Antibody Fv edits against a DPANN PIN domain

A loop aspartate, set between a glycine and a phenylalanine, marked the binding site on the target, a PIN domain-containing protein from the DPANN group. All structures and binding effects came from computation, not measurement.

Target sequence: MYFFDTYAIIELMKKNPNYERFGDFKIVTSVMNIGELYNIILREKGKAEADNWFGNFNFELVEISPEVMIKSVYFRYLNKNKNISSTDSVGYTLALKHNLKFLTVDKQFEKMSNVEFVK

Starting Fv: VH: EVQLVESGGGLVQPGGSLRLSCAASGYTFGGYGIHWVRQAPGKGLEWIGGIYPGSGLKIFSPKFKGRFTISADTSKNTAYLQMNSLRAEDTAVYYCARPQYGGSFAYWGQGTLVTVSS VL: DIQMTQSPSSLSASVGDRVTITCRASSSIVVSSLHWYQQKPGKAPKLLIYSASSLQSGVPSRFSGSRSGTDFTLTISSLQPEDFATYYCQQRDNKVTFGQGTKVEIK

Numbering runs sequentially along each chain, without an antibody scheme. H: and L: mark the binder's heavy and light chains, and unprefixed residues belong to the target.

In the starting model, the aspartate, Asp24, formed a salt bridge with L:Arg92 and a hydrogen bond with H:Tyr52. Glu20 paired similarly with H:Arg98 and H:Tyr32, while CDR-L1 lay along Asn56 to Asn58.

(1) L:p.Val31Gly + L:p.Ser32Tyr was predicted to bind far better than the start. In CDR-L1, the tyrosine kept the serine's main-chain hydrogen bond to Asn56 and its Phe57 contact. It gave up a second bond to Asn56 but reached Gly23, packing there and bonding to the backbone. The glycine only grazed Asn56, where valine had packed. The ring's longer reach plausibly helped, although neither edit was tested alone. This mutant became the running best.

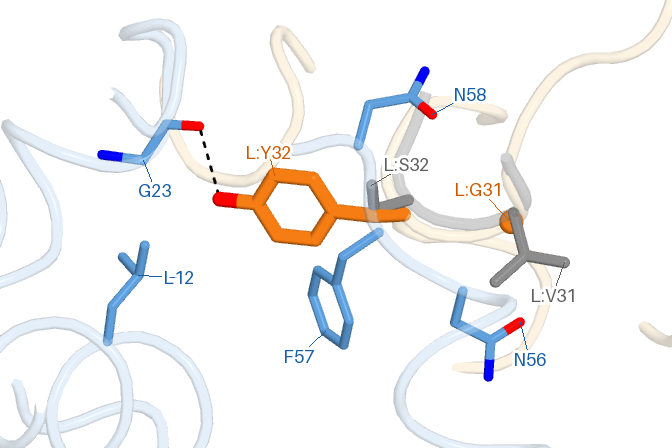
L:p.Val31Gly + L:p.Ser32Tyr near Gly23, Asn56 and Phe57, with old side chains gray, new ones orange and target residues blue. Only one of the repeated predictions is pictured each time, with dashes for its possible hydrogen bonds; a bond that most other predictions lack is treated as absent in the text.

(2) With H:p.Tyr52Leu + H:p.Arg98Gly + L:p.Tyr32Pro, the modelled interface deteriorated sharply. No reliable pose emerged. The edits removed side chains bonded to Asp24, Glu20 and Gly23, respectively, and proline also lacks a backbone NH. Any of these losses could have mattered.

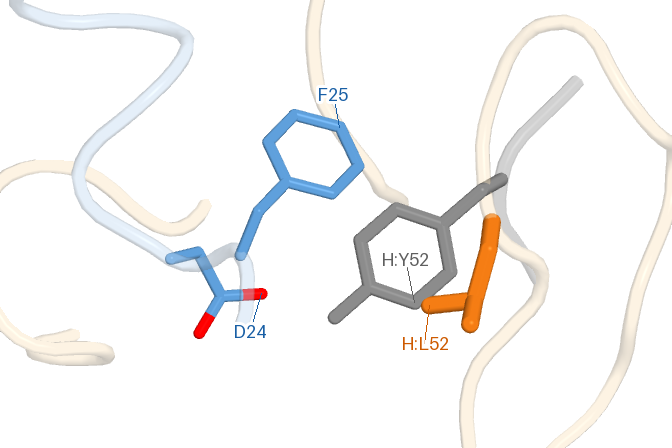
H:p.Tyr52Leu overlaid on the earlier pose, beside Asp24 and Phe25.

(3) H:p.Tyr52Phe + L:p.Asp93Tyr + L:p.Asn94Arg was predicted to be highly damaging. The Fv could not be placed with confidence. Phenylalanine lacked the hydroxyl with which CDR-H2 had bonded to Asp24. The two CDR-L3 positions had made no steady contact, so the old contacts could not explain any part they played.

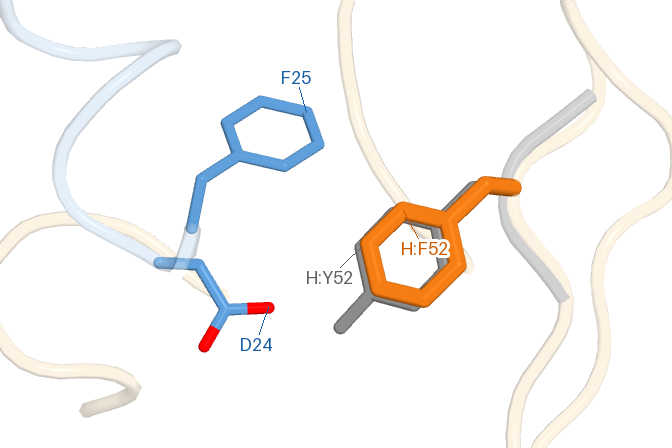
H:p.Tyr52Phe on the earlier pose, with Asp24 and Phe25.

(4) The mutant H:p.Tyr32Phe + H:p.Gly103Leu + L:p.Asn94Leu was predicted to bind much worse. Its placement was uncertain. CDR-H1 lost the hydroxyl that had bonded to Glu20, and leucine may have crowded CDR-H3 where glycine had skimmed Gly23 and Asp24. L:Asn94 had no regular partner.

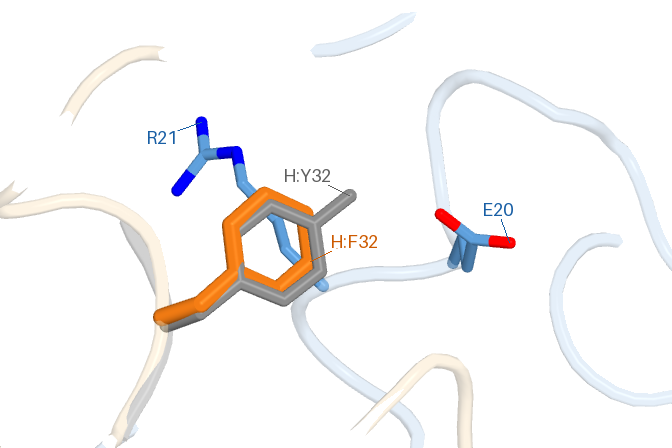
H:p.Tyr32Phe superimposed on the earlier pose, near Glu20 and Arg21.

(5) For H:p.Gly31Ala + H:p.Tyr101Trp + L:p.Asp93Pro, predicted binding was far worse. No dependable complex formed. H:Tyr101 in CDR-H3 had rested against Leu12, Lys15 and Glu20 and bonded to the Asn16 backbone, a space perhaps too tight for tryptophan. H:Gly31 had only brushed Arg21, and L:Asp93 lacked steady contacts, though proline could have reshaped its loop.

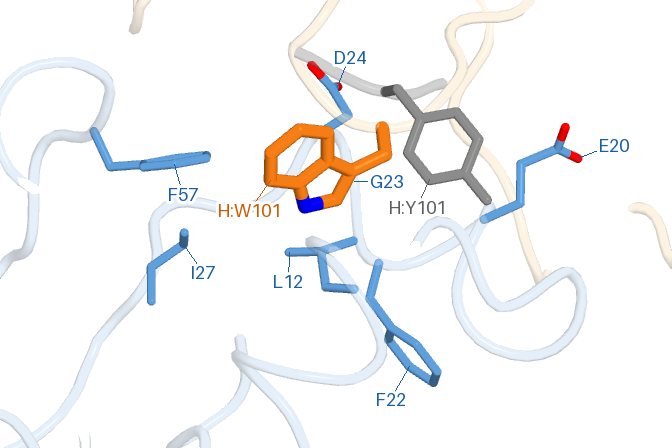
H:p.Tyr101Trp on the earlier pose, among Leu12, Glu20, Gly23 and Phe57.

(6) H:p.Tyr32Arg + H:p.Gly102Asn was predicted to be severely damaging. The model settled on no trustworthy pose. Arginine could in principle pair with Glu20, but it replaced a ring that also lay against the positively charged Arg21. H:Gly102 had bonded backbone to backbone with Gly23, a close approach that may leave little room for a side chain.

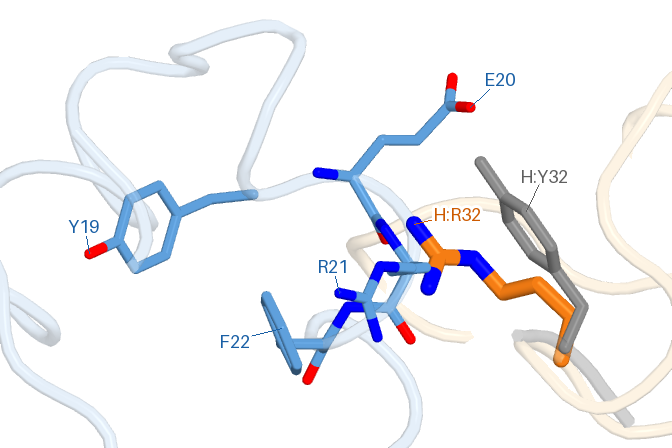
H:p.Tyr32Arg overlaid on the earlier pose, alongside Glu20 and Arg21.

(7) H:p.Tyr32His + H:p.Tyr101Phe + L:p.Tyr50Phe was predicted to be tolerated, with little net change. Histidine stayed against Arg21 but lost Glu20. H:Phe101 gave up the Asn16 bond, retained its packing and added Tyr19. In the framework, L:Phe50 still lay on Lys15, while L:Arg92 gained a bond to the Asp24 backbone. The three hydroxyls thus appeared dispensable, unless gains masked losses. The running best was unchanged.

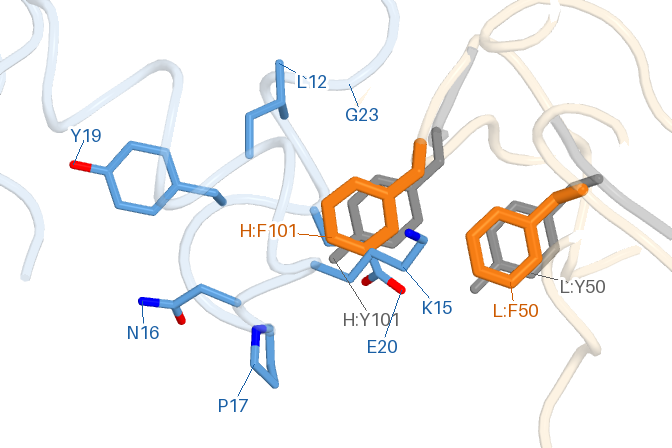
H:p.Tyr101Phe + L:p.Tyr50Phe with Leu12, Lys15, Tyr19 and Glu20.

(8) The modelled interface improved with H:p.Gly33Ala + H:p.Gln100Lys + L:p.Val30Tyr. The tyrosine extended valine's coverage of Asn56, Phe57 and Asn58 to Gly55, suggesting that a broad ring suited this stretch. Lysine packed against Glu20 as glutamine had, without a salt bridge, and alanine came just within reach of Asp24. New hydrogen bonds joined H:His35 to Asp24, H:Gly103 to the Gly23 backbone and L:Arg92 to the Asp24 backbone. All three edits were carried forward, their separate contributions unknown.

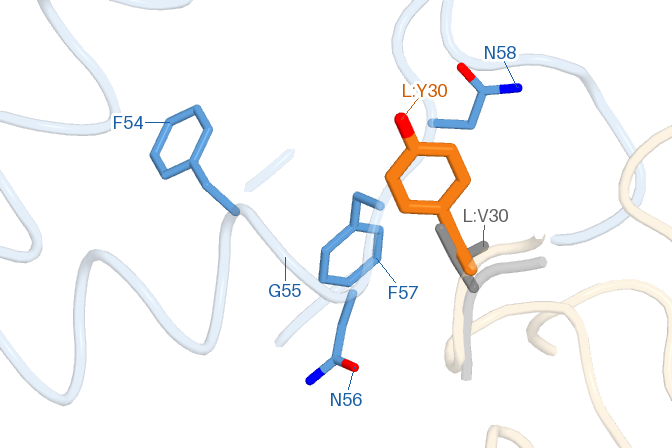
L:p.Val30Tyr beside the stretch from Phe54 to Asn58.

(9) H:p.Tyr101Gly + L:p.Gly31Ile was predicted to bind far worse. No convincing pose remained. Glycine removed the ring that had covered Leu12, Lys15 and Glu20 and bonded to the backbone of Lys15 and Asn16, probably leaving a gap. Isoleucine also added branched bulk near Asn56.

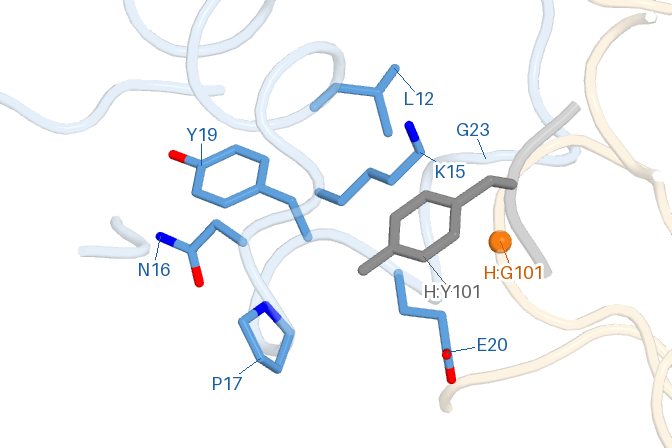
H:p.Tyr101Gly on the earlier pose, with Leu12, Lys15, Asn16 and Glu20.

(10) H:p.Gly31Val + H:p.Tyr52His + H:p.Tyr101Phe was predicted to be advantageous. Valine turned a glancing contact with Arg21 into packing. Phenylalanine again traded backbone bonds for contact with Tyr19, and L:Tyr32 now reached Leu12. Histidine kept Phe25 but released Asp24, so the loss of that bonding alone was unlikely to explain mutants 2 and 3. Added packing apparently outweighed the lost hydrogen bonds, and this mutant became the running best.

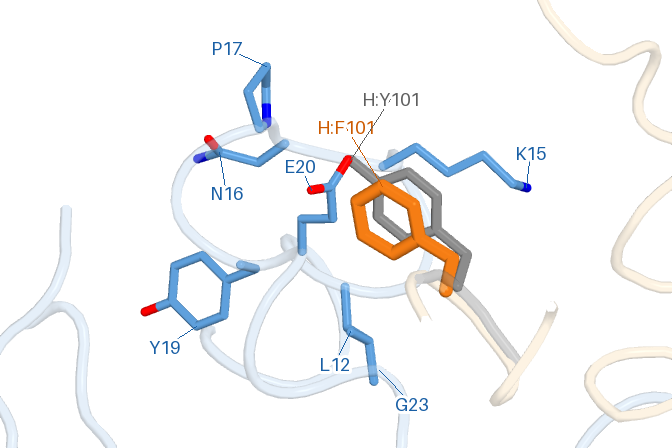
H:p.Tyr101Phe among Leu12, Lys15, Tyr19 and Glu20.

(11) Under H:p.Val31Leu + L:p.Tyr30Thr + L:p.Arg92Ile, the modelled interface deteriorated greatly. The pose became unreliable. Isoleucine could supply neither the salt bridge nor the backbone bond to Asp24, threonine offered less surface to the Gly55 to Asn58 stretch, and leucine put a larger group by Arg21.

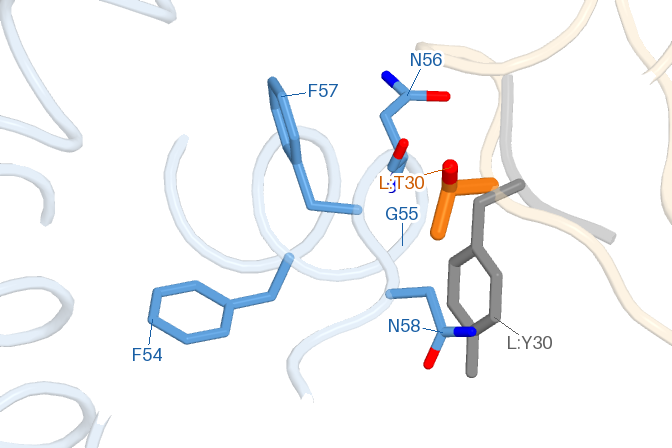
L:p.Tyr30Thr superimposed on the earlier pose, near Phe54 to Asn58.

(12) H:p.Pro99Arg + H:p.Phe101His + L:p.Arg92Lys was predicted to bind much worse. The complex was poorly defined. Arginine displaced a compact CDR-H3 proline that had rested on Asp24, and histidine brought a smaller, polar ring to the Leu12 patch. Lysine preserved the charge facing Asp24 but may have lacked the geometry to engage both its side chain and backbone.

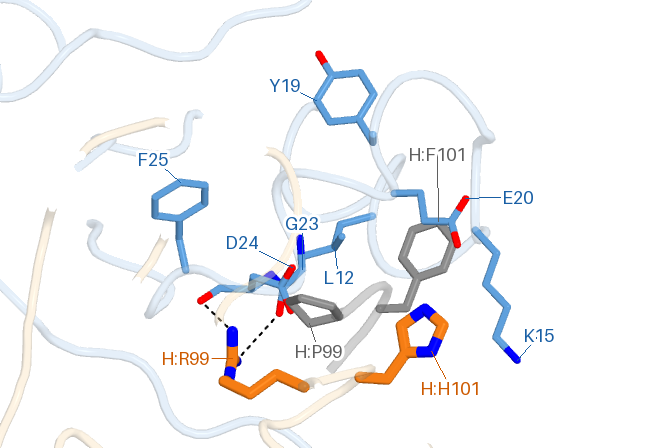
H:p.Pro99Arg + H:p.Phe101His with Leu12, Tyr19, Glu20 and Asp24.

(13) The combination H:p.Phe101His + L:p.Tyr30Val + L:p.Tyr32Leu was predicted to be strongly damaging. No binding mode was well supported. The rings covering Leu12 and Phe57 were all replaced, and leucine could not bond to Gly23 as tyrosine had. Valine had served at L:30 in earlier designs, which cast more suspicion on the other two edits.

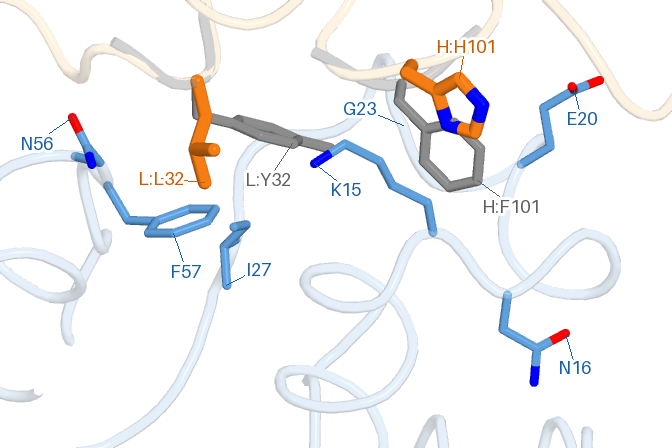
H:p.Phe101His + L:p.Tyr32Leu on the earlier pose, near Lys15, Gly23 and Phe57.

(14) H:p.Tyr32Leu + L:p.Arg92Gly was predicted to bind far worse. The Fv had no secure placement. Leucine removed the ring against Glu20 and Arg21, and glycine abolished the Asp24 salt bridge. Since mutant 7 had tolerated losing the Glu20 hydrogen bond, the missing ring or charge seemed the likelier cause.

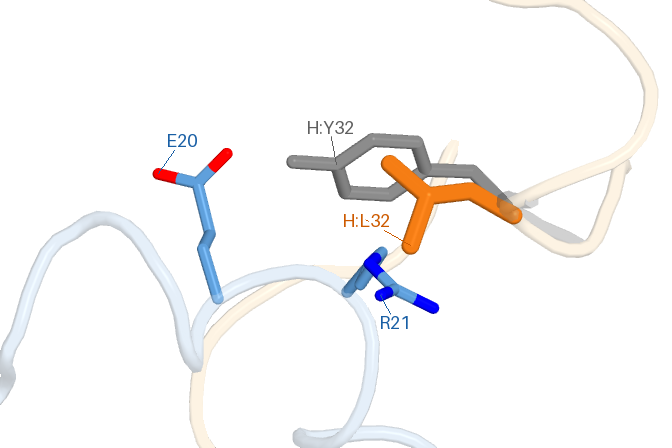
H:p.Tyr32Leu overlaid on the earlier pose, with Glu20 and Arg21.

Mutant 10, which accumulated the edits of mutants 1, 8 and 10, was the best overall. It was predicted to bind far better than the start, with a confidently modelled interface.

Final Fv: VH: EVQLVESGGGLVQPGGSLRLSCAASGYTFGVYAIHWVRQAPGKGLEWIGGIHPGSGLKIFSPKFKGRFTISADTSKNTAYLQMNSLRAEDTAVYYCARPKFGGSFAYWGQGTLVTVSS VL: DIQMTQSPSSLSASVGDRVTITCRASSSIYGYSLHWYQQKPGKAPKLLIYSASSLQSGVPSRFSGSRSGTDFTLTISSLQPEDFATYYCQQRDNKVTFGQGTKVEIK

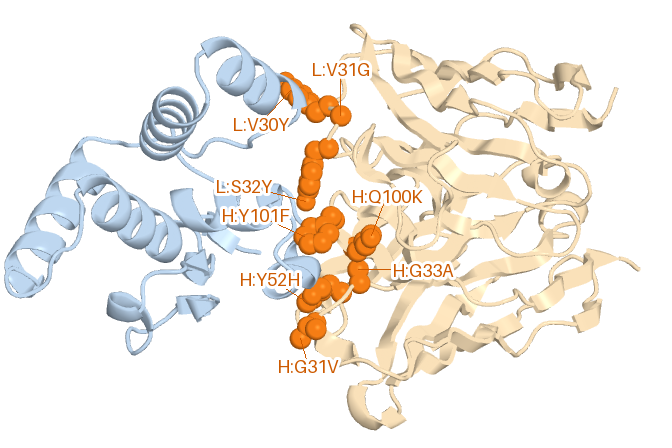
The final complex, with the target pale blue, the binder pale orange and side chains changed from the start as orange spheres.

Because edits were always tested in groups, individual preferences remained inferences. The predictions favored arginines at H:98 and L:92 opposite Glu20 and Asp24, and glycines at H:102 and H:103 for backbone pairing with Gly23. They also favored rings across the site: tyrosines at L:30 and L:32 over Gly55 to Asn58, phenylalanine or tyrosine at H:101 by Leu12, and tyrosine or histidine at H:32 by Arg21 and at H:52 by Phe25. Valine at H:31 and glycine at L:31 accompanied gains. The changes to avoid, on these predictions, were replacing either arginine, even with lysine at L:92, adding bulk at H:99, H:102 or H:103, exchanging the rings for non-aromatic residues, and placing tryptophan or histidine at H:101.